Edits to a nanobody against a mitochondrial translocase subunit

The target is a mitochondrial import inner membrane translocase subunit from Eurotiomycetidae, or possibly one domain of it: MDQSLDVSKLSDADKKELSQHLQNESQKAAIQQNVHHLADTCWKKCITSKITSGRLDKNEEACASNCVDRWMDTNLAVLKHLETLQRQ

The starting binder is a 121-residue nanobody (VHH): QVQLVESGGRLVQTGGSLRLSCAASGDTSSINQVGWFRQAPGKEREFVAAIISILGRTYYADSVAGRFTISRDNAKNTVALQMNSLKPEDTAIYYCAALVGFRLRELKLYWGQGTQVTVSS

Predicted structure:
């Protein structure tokens, strides 16, 4: 599918610029994938009835907000837990 | 493989301010969050602050809440810790840590070498 980019024809400055761009694009893609993952997880948990309008009702909105908050808190707990394990 | 380098640690007076920086390099695309930990002589390492890459949510230990601010500079791929109203109790080696990965089975925690902060009375 992709045609190989011939990096041997790029200057050192161009190689650095290309590398920085590829890193930025890769980071954007990883973040987007994880936002979609979070949204999908919270949707499945919170949207259990038929959608009759283009808006979440009060209960659905509260559930989604809580789901995101709990997910974020879990991520912090994982950081703290892994730090504790690496002490010993 | 992520490399972290802390900078900015120095001697400051009580009530002073200091800004620490954590520069990340290598394969930084999957950094999930960056945290700061500190260890005073004879004490266990303790959590200070973290910023999660998704939505940029920040967390602080109770002992530093309201005095320290963690922030991210995406253009420089750095995370900063602004420390205000410093107390002698804040004297410690400050370590930057990066949690890399987004799936539990793939998580890896990387550490910098630490930067010394000393707060004199």
């Amino acid at each position: 599918m992709d045609q190989s980019l011939d990096v041997s024809k790029l200057s050192d400055a161009d190689k650095k610029e290309l590398s920085q761009h590829l890193q930025n694009e890769s980071q954007k893609a990883a973040i987007q994938q994880n936002v979609h993952h979070l949204a999908d997880t919270c949707w499945k948990k919170c949207i259990t009835s038929k959608i009759t309008s283009g808006r979440l009702d009060k209960n659905e909105e509260a559930c989604a907000s809580n789901c995101v908050d709990r997910w974020m808190d879990t991520n912090l707990a994982v950081l703290k837990h892994l730090e504790t394990l690496q002490r010993q | 493989q992520v490399q972290l380098v802390e900078s900015g640690g120095r001697l400051v007076q009580t009530g002073g301010s200091l800004r620490l920086s954590c520069a990340a390099s290598g394969d930084t695309s999957s950094i999930n969050q960056v945290g700061w930990f500190r260890q005073a002589p004879g004490k266990e390492r303790e959590f200070v602050a973290a910023i999660i890459s998704i939505l940029g949510r920040t967390y602080y230990a109770d002992s530093v809440a309201g005095r320290f601010t963690i922030s991210r500079d995406n253009a420089k791929n750095t995370v900063a810790l602004q420390m205000n109203s410093l107390k002698p109790e804040d004297t410690a080696i400050y370590y930057c840590a990066a949690l890399v990965g987004f799936r539990l089975r793939e998580l890896k925690l990387y550490w910098g070498q630490g930067t010394q902060v000393t707060v004199s009375s």

The site is almost entirely helical and spans two stretches of the target, roughly Gln20 to Leu38 and Val68 to Arg87. The binder's CDR1 meets target Gln23, Gln27 and Asn75, CDR2 gathers around target Met72, and CDR3 and the framework lie against target Leu79 and Glu83. Residues are numbered sequentially along each chain, not by an antibody scheme. All structures and binding outcomes here come from computation, and none has been measured. Each trial edits the running best, initially the starting binder, and is compared with it.

Trial 1, p.Gly35Phe/p.Leu55Ser, is predicted to be deleterious. Binder Gly35 in CDR1 only grazes target Leu79, while Leu55 in CDR2 rests on target Met72. The variant cannot be placed reliably on the target, so its contacts are unknown. A ring may not fit in place of glycine, and serine offers methionine little nonpolar surface.

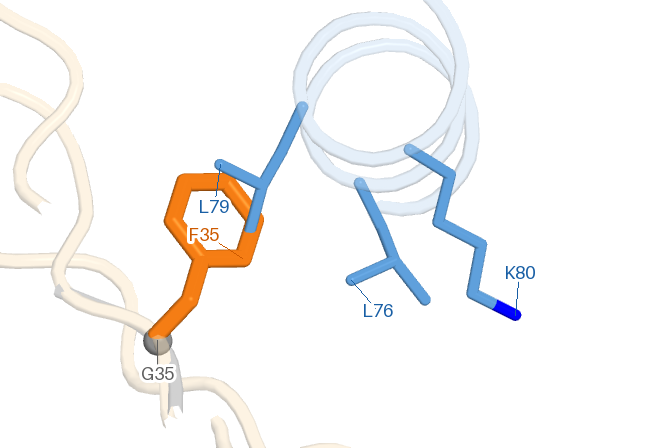
The p.Gly35Phe edit, overlaid on the earlier pose, is shown near target Leu76, Leu79 and Lys80, with the old side chain gray, the new one orange and target residues blue. Here and below, any dashes link polar atoms that lie close in one sampled model; the description keeps to bonds found in a majority of the models.

In trial 2, p.Ser29Thr/p.Tyr59Gln is predicted to diminish binding. Before the edits, CDR1 Ser29 touches target Gln27. CDR2 Tyr59 lies against target Met72, Asp73 and Leu76, and hydrogen-bonds to the Met72 and Asp73 backbone and the Asp73 side chain. No dependable pose emerges. Glutamine can form hydrogen bonds, but probably cannot replace the ring's packing.

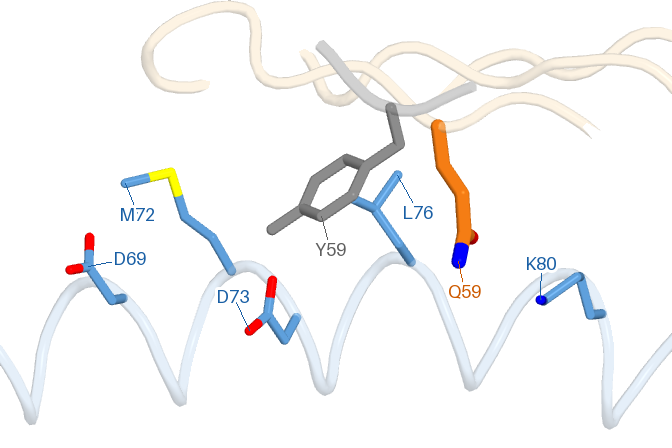
The p.Tyr59Gln edit is shown with target Met72, Asp73 and Leu76.

Trial 3 makes p.Leu55Tyr/p.Tyr59Phe and is predicted to be deleterious. Both binder positions originally contact target Met72, and their new arrangement is uncertain. Phenylalanine keeps the ring at 59 but lacks the hydroxyl needed for side-chain hydrogen bonding. That loss could explain the result, as could the added bulk at 55.

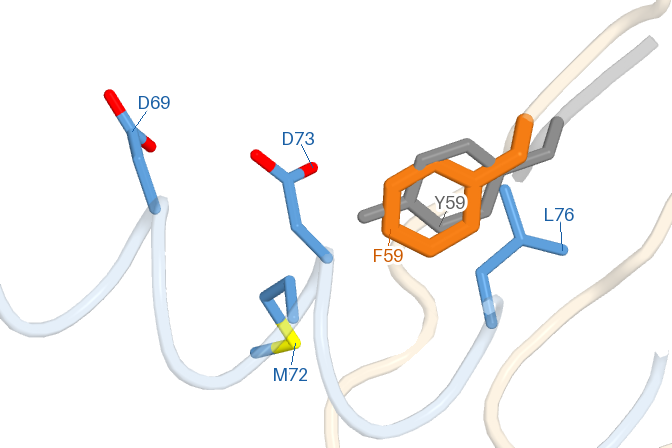
The p.Tyr59Phe edit appears beside target Met72, Asp73 and Leu76.

In trial 4, p.Thr28Arg/p.Ile54Val is predicted to boost binding. CDR1 Thr28 hardly reaches target Gln23 and Gln27, whereas Arg28 hydrogen-bonds to target Gln23 and Asn24. Arginine's length and hydrogen-bond donors suit this amide-rich surface. In CDR2, Ile54 contacts target Asn34 and Trp71, and the smaller Val54 settles against target Val35, Trp71 and Met72, a more nonpolar set. Either edit may account for the gain, and both enter the running best.

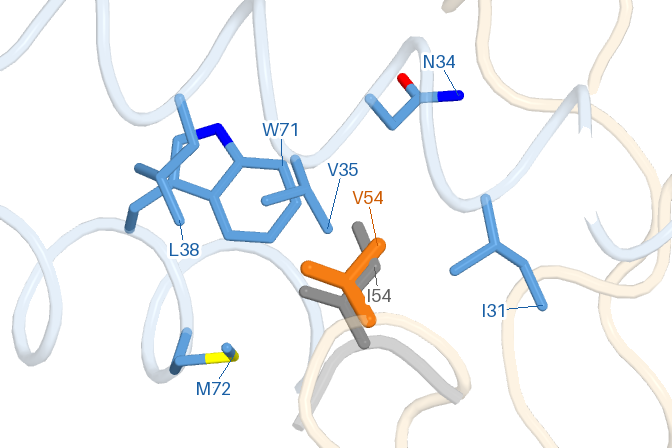
The p.Ile54Val edit is shown among target Asn34, Val35, Trp71 and Met72.

Trial 5, p.Ser29Thr/p.Tyr59Leu, is predicted to be strongly deleterious. Binder Ser29 now sits against target Ser26, and Tyr59 retains its hydrogen bonds to target Met72 and Asp73. The variant has no reliable binding mode. Leucine cannot supply the tyrosine's polar contacts, although threonine, shared with trial 2, may also be at fault.

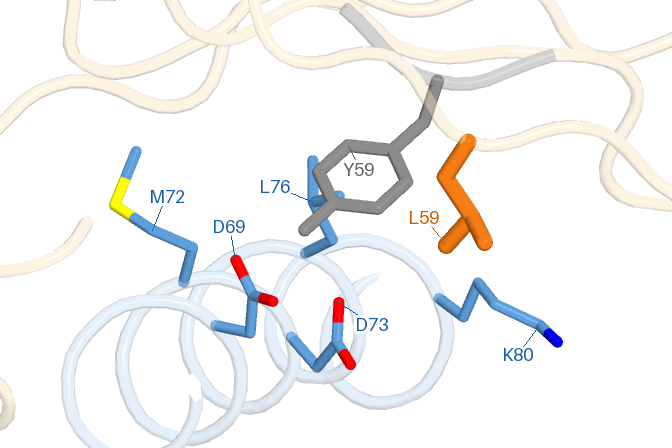
The p.Tyr59Leu edit is drawn with target Met72, Asp73 and Leu76.

For trial 6, p.Gly26Leu/p.Ile52Gln is predicted to diminish binding sharply. The backbone of CDR1 Gly26 hydrogen-bonds to target Gln23, and CDR2 Ile52 leans on target Met72. The edited binder's position is unresolved. Leucine may restrict a backbone shape that glycine allows, while glutamine brings a polar group to a nonpolar contact.

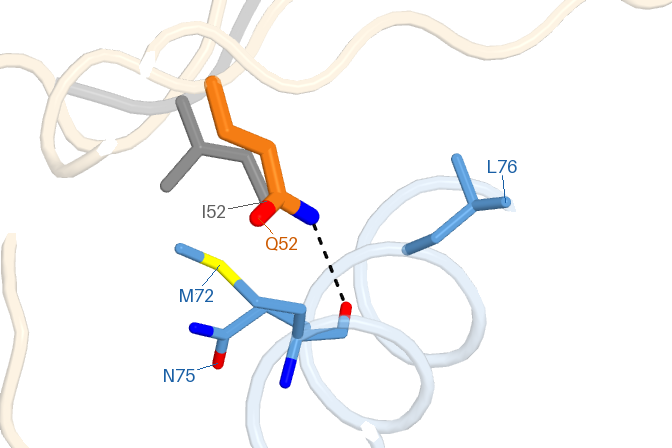
The p.Ile52Gln edit is shown near target Met72, Asn75 and Leu76.

Trial 7 introduces p.Ser29Asp/p.Leu109Met, which is predicted to be highly deleterious. The edits replace binder Ser29, next to target Ser26, and CDR3 Leu109, which lies across target Leu82, Glu83 and Gln86. No trustworthy complex results. Aspartate adds charge at a close contact, and flexible methionine may fit the helix less snugly than branched leucine.

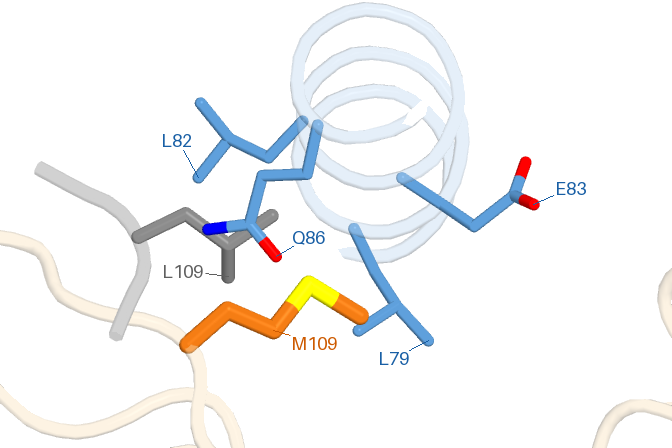
The p.Leu109Met edit appears with target Leu82, Glu83 and Gln86.

With p.Tyr59Glu/p.Leu99Phe, trial 8 is predicted to diminish binding greatly. Binder Tyr59 bonds to target Asp73, and CDR3 Leu99 contacts target Leu79; neither replacement can be located with confidence. Glutamate would remove the ring and bring negative charge toward the aspartate, while phenylalanine may crowd the leucine pairing.

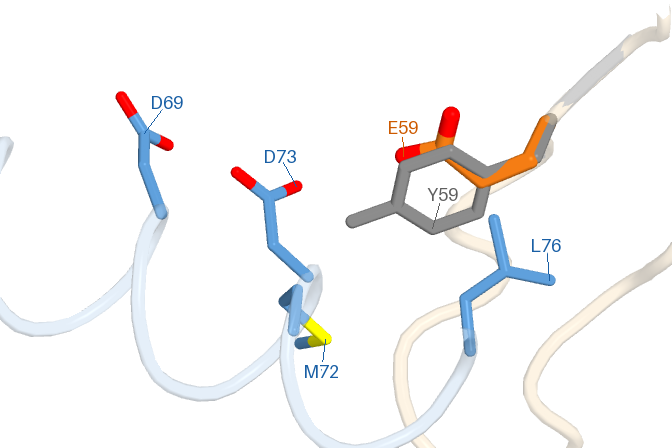
The p.Tyr59Glu edit is overlaid on the earlier pose near target Asp69, Met72, Asp73 and Leu76.

Trial 9, p.Gln33Trp/p.Leu109Tyr, is predicted to be strongly deleterious. CDR1 Gln33 hydrogen-bonds to the backbone of target Asn75 and touches target Leu79, while binder Leu109 covers target Leu82 further along the helix. The variant's pose is uncertain. Large aromatic side chains may overfill these places, and tryptophan is unlikely to reproduce the glutamine's bond.

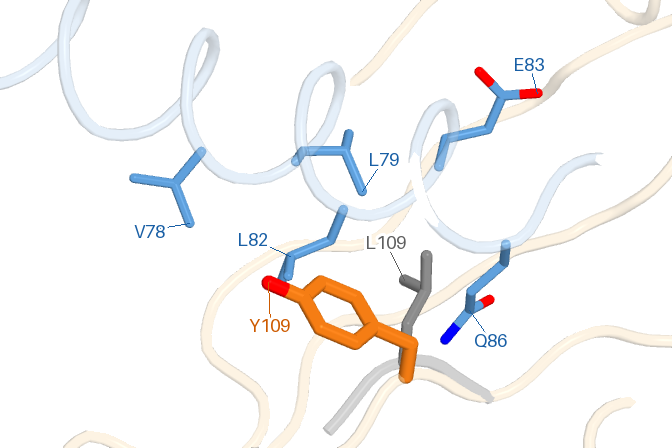
The p.Leu109Tyr edit is overlaid on the earlier pose beside target Leu82, Glu83 and Gln86.

In trial 10, p.Ile31Val/p.Leu109Lys is predicted to diminish binding markedly. CDR1 Ile31 only brushes target Gln27, whereas binder Leu109 packs against target Leu82, Glu83 and Gln86. No convincing pose is found. Lysine could in principle pair with Glu83, but a charge beside Leu82 may be a poor exchange for leucine's packing.

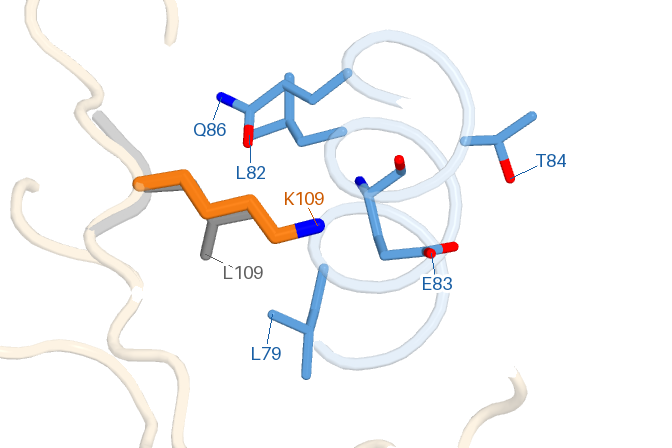
The p.Leu109Lys edit, laid onto the earlier pose, is shown with target Leu82, Glu83 and Gln86.

Trial 11 applies p.Ser29Phe/p.Leu55Gln and is predicted to be highly deleterious. The contacts of binder Ser29 with target Ser26 and of binder Leu55 with target Met72 give way to an undetermined arrangement. Phenylalanine may be too large for the serine's place, and glutamine is a less natural partner for methionine than leucine is.

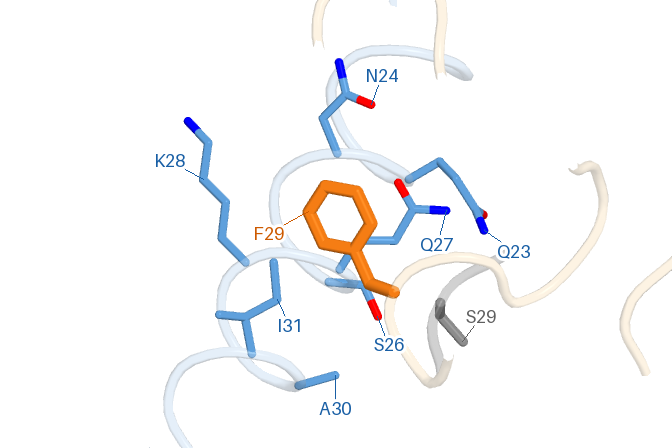
The p.Ser29Phe edit is shown near target Gln23, Ser26, Gln27 and Ala30.

Trial 12, p.Leu55Ile/p.Leu107Arg, is predicted to diminish binding severely. Binder Leu55 rests on target Met72 and CDR3 Leu107 on target Leu82, but the variant cannot be positioned reliably. Isoleucine keeps the size and nonpolar character while moving the branch point, so shape may matter at 55. Alternatively, arginine's charge may be unwelcome near Leu82.

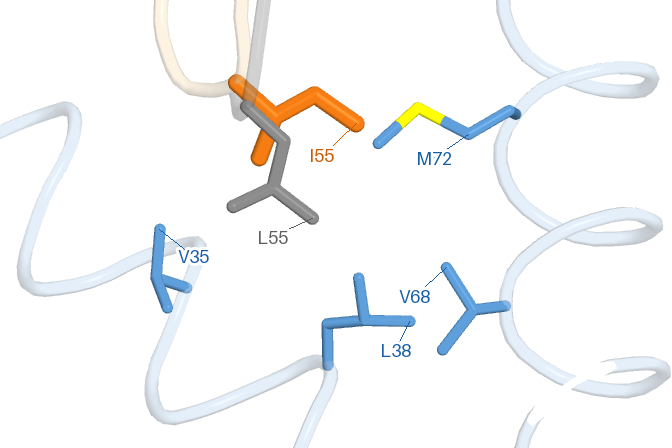
The p.Leu55Ile edit is overlaid on the earlier pose among target Val35, Leu38, Val68 and Met72.

In trial 13, p.Leu55Phe/p.Phe102Leu is predicted to be deleterious. Binder Phe55 keeps the contact with target Met72, but CDR3 Leu102 scarcely reaches target Asn34, against which Phe102 packs. Binder Arg28 loses its hydrogen bond to target Asn24 and gains packing on target Gln23, while binder Val54 shifts from target Val35 to Asn34. The lost ring at 102 and these rearrangements may both contribute.

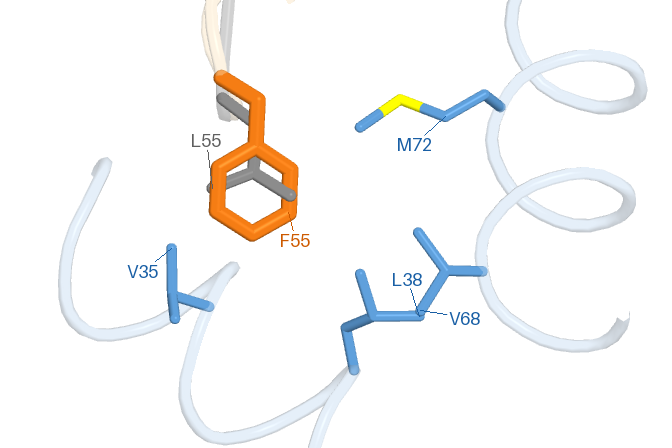
The p.Leu55Phe edit appears among target Val35, Leu38, Val68 and Met72.

Trial 14 makes p.Gly56Ser/p.Leu107His and is predicted to be beneficial. CDR2 position 56 has no lasting target contact as either glycine or serine. Binder His107 lies against target Val78, where Leu107 meets target Leu82, and binder Arg28 gains a hydrogen bond to target Gln27. Serine might steady its loop, but the contacts do not establish which edit helps. Both are carried forward.

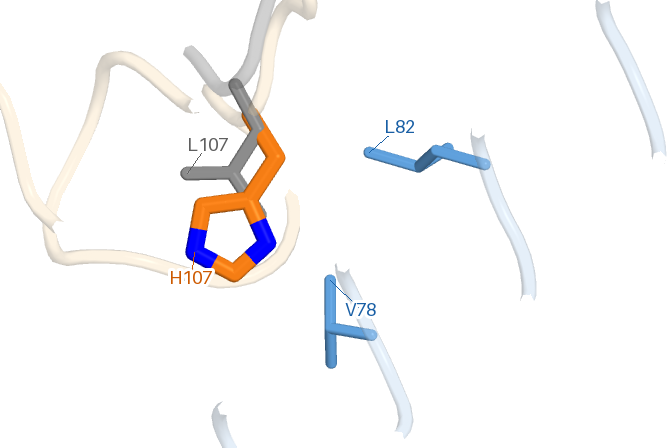
The p.Leu107His edit is shown with target Val78 and Leu82.

For trial 15, p.Val54Ile/p.His107Ala is predicted to be neutral. Binder Ile54 keeps valine's contacts with target Val35 and Trp71 and adds target Asn34 and Met72. Binder Ala107 gives up target Val78 and only skims Leu82, while CDR3 Leu104 comes to rest on target Asn75 and Val78. Leu104 may compensate for the histidine. The added contacts bring no clear predicted gain, and the running best is unchanged.

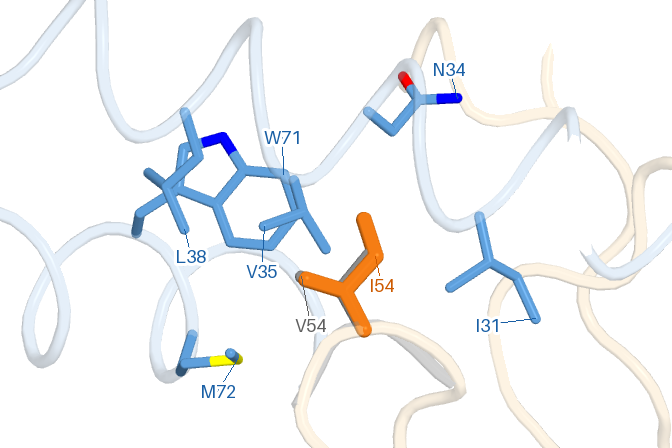
The p.Val54Ile edit is drawn among target Asn34, Val35, Trp71 and Met72.

Trial 16, p.Ser29Leu/p.Phe102Leu, is predicted to diminish binding greatly. Neither new leucine keeps a stable contact, so the binder's packing on target Ser26 and Asn34 at these positions is lost. Binder Arg28 also loses its hydrogen bonds to target Gln23, Asn24 and Gln27, although binder Leu109 picks up target Leu79. A larger residue at 29 plausibly dislodges the neighboring arginine.

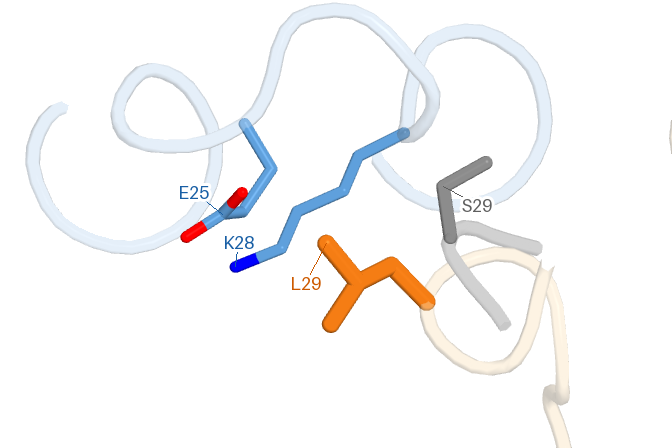
The p.Ser29Leu edit is shown near target Glu25 and Lys28, with the old binder laid onto the new pose.

In trial 17, p.Arg103Asn/p.His107Ala is predicted to boost binding. CDR3 position 103 makes no consistent target contact before or after. As in trial 15, binder Ala107 leaves target Val78 and lightly touches Leu82, while binder Leu104 packs against target Asn75 and Val78. The recurrence suggests that alanine makes room for Leu104. The better outcome here could reflect an indirect effect of Asn103 or the retention of Val54. Both edits join the running best.

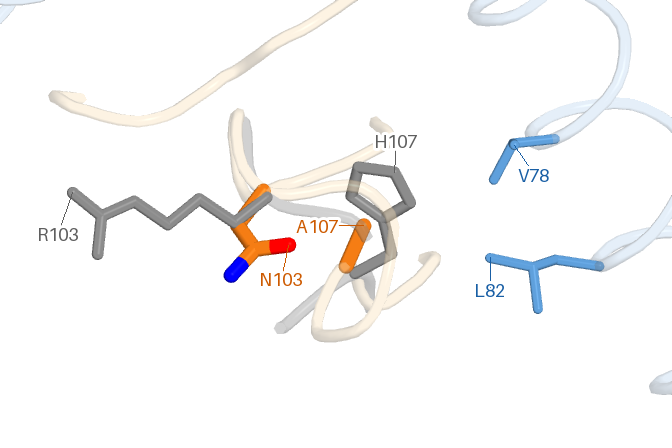
The p.Arg103Asn/p.His107Ala edits are shown with target Val78 and Leu82.

Trial 18 introduces p.Gly35Leu/p.Tyr59Gln and is predicted to be strongly deleterious. Binder Gly35 lies just within reach of target Leu79, and binder Tyr59 still packs and hydrogen-bonds around target Met72 and Asp73. The variant yields no dependable pose. Crowding at 35 and loss of the ring at 59 are both plausible causes, echoing trials 1 and 2.

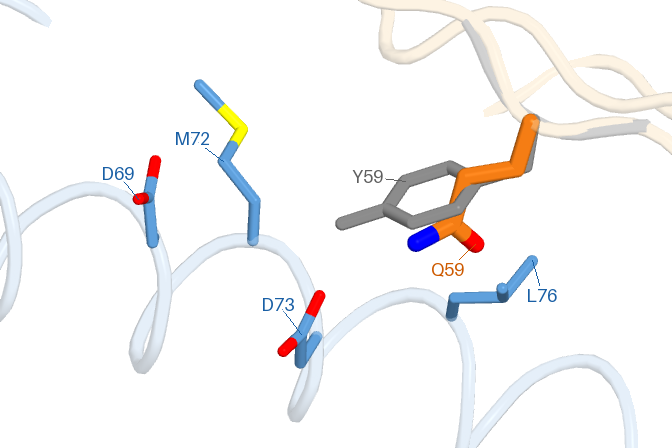
The p.Tyr59Gln edit is overlaid on the earlier pose with target Met72, Asp73 and Leu76.

In trial 19, p.Val54Ile/p.Leu55Gly is predicted to diminish binding sharply. Binder Ile54 again adds target Asn34 and Met72 to its contacts, and binder Leu109 gains target Leu79. However, binder Leu55 packs against target Val35 and Met72, whereas Gly55 retains only a faint contact with Met72. Since Ile54 also appears in the neutral trial 15, the missing leucine side chain is the likelier cause.

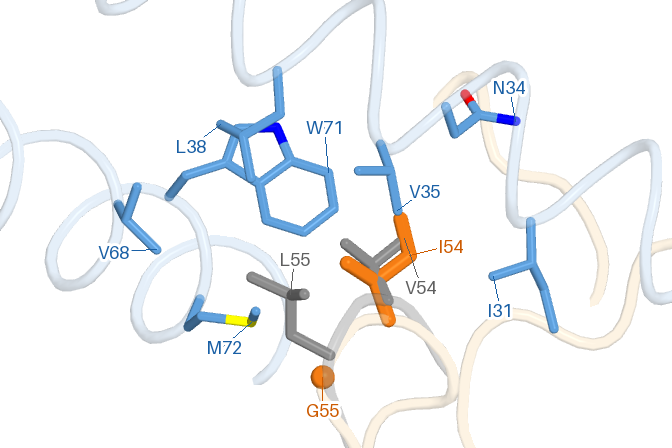
The p.Val54Ile/p.Leu55Gly edits are shown among target Asn34, Val35, Trp71 and Met72.

The best design overall comes from trial 17 and carries p.Thr28Arg/p.Ile54Val/p.Gly56Ser/p.Arg103Asn/p.Leu107Ala relative to the start. It is predicted to bind far better than the starting binder, and its interface is modelled with confidence.

Its sequence is: QVQLVESGGRLVQTGGSLRLSCAASGDRSSINQVGWFRQAPGKEREFVAAIISVLSRTYYADSVAGRFTISRDNAKNTVALQMNSLKPEDTAIYYCAALVGFNLREAKLYWGQGTQVTVSS

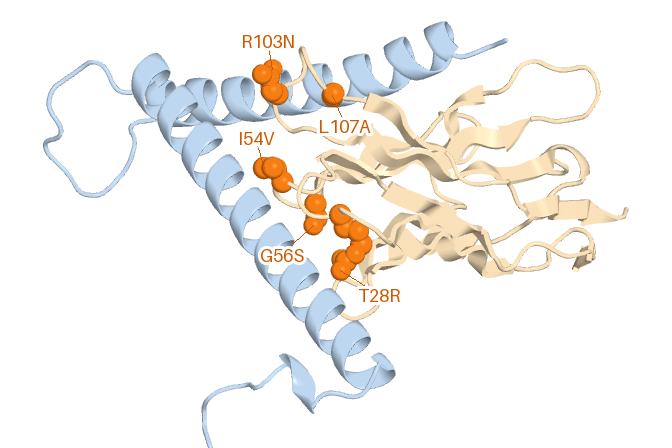
The whole final complex is shown with the target pale blue, the binder pale orange and the side chains that differ from the start as orange spheres.

Because every trial pairs its edits, preferences at single positions remain inferences. The predictions favor a nonpolar CDR2 cluster against target Val35, Trp71 and Met72, built from binder Ile52, valine or perhaps isoleucine at 54, and Leu55. Beside it they favor Tyr59, whose ring and hydroxyl suit target Met72, Asp73 and Leu76. In CDR1, they favor a long hydrogen-bond donor, Arg28, among target Gln20, Gln23, Asn24 and Gln27, with a small serine at 29 and glycines at 26 and 35. Binder Asn32 and Gln33 provide hydrogen bonds to target Asn75.

In CDR3, the predictions favor leucines at 99, 104 and 109 along target Val78, Leu79 and Leu82, a ring at 102 against target Asn34, and a small residue at 107 that leaves space for Leu104. The final model also relies on positions never edited: binder Phe37, Phe47 and Trp111 pack along the same helix as those leucines, and binder Glu44, Arg45 and Arg57 form salt bridges with target Arg87, Glu83 and Asp69, respectively. The predictions argue against enlarging binder positions 29 or 35, shortening Phe102, or replacing Leu55, Tyr59 or Leu109, even with close chemical relatives.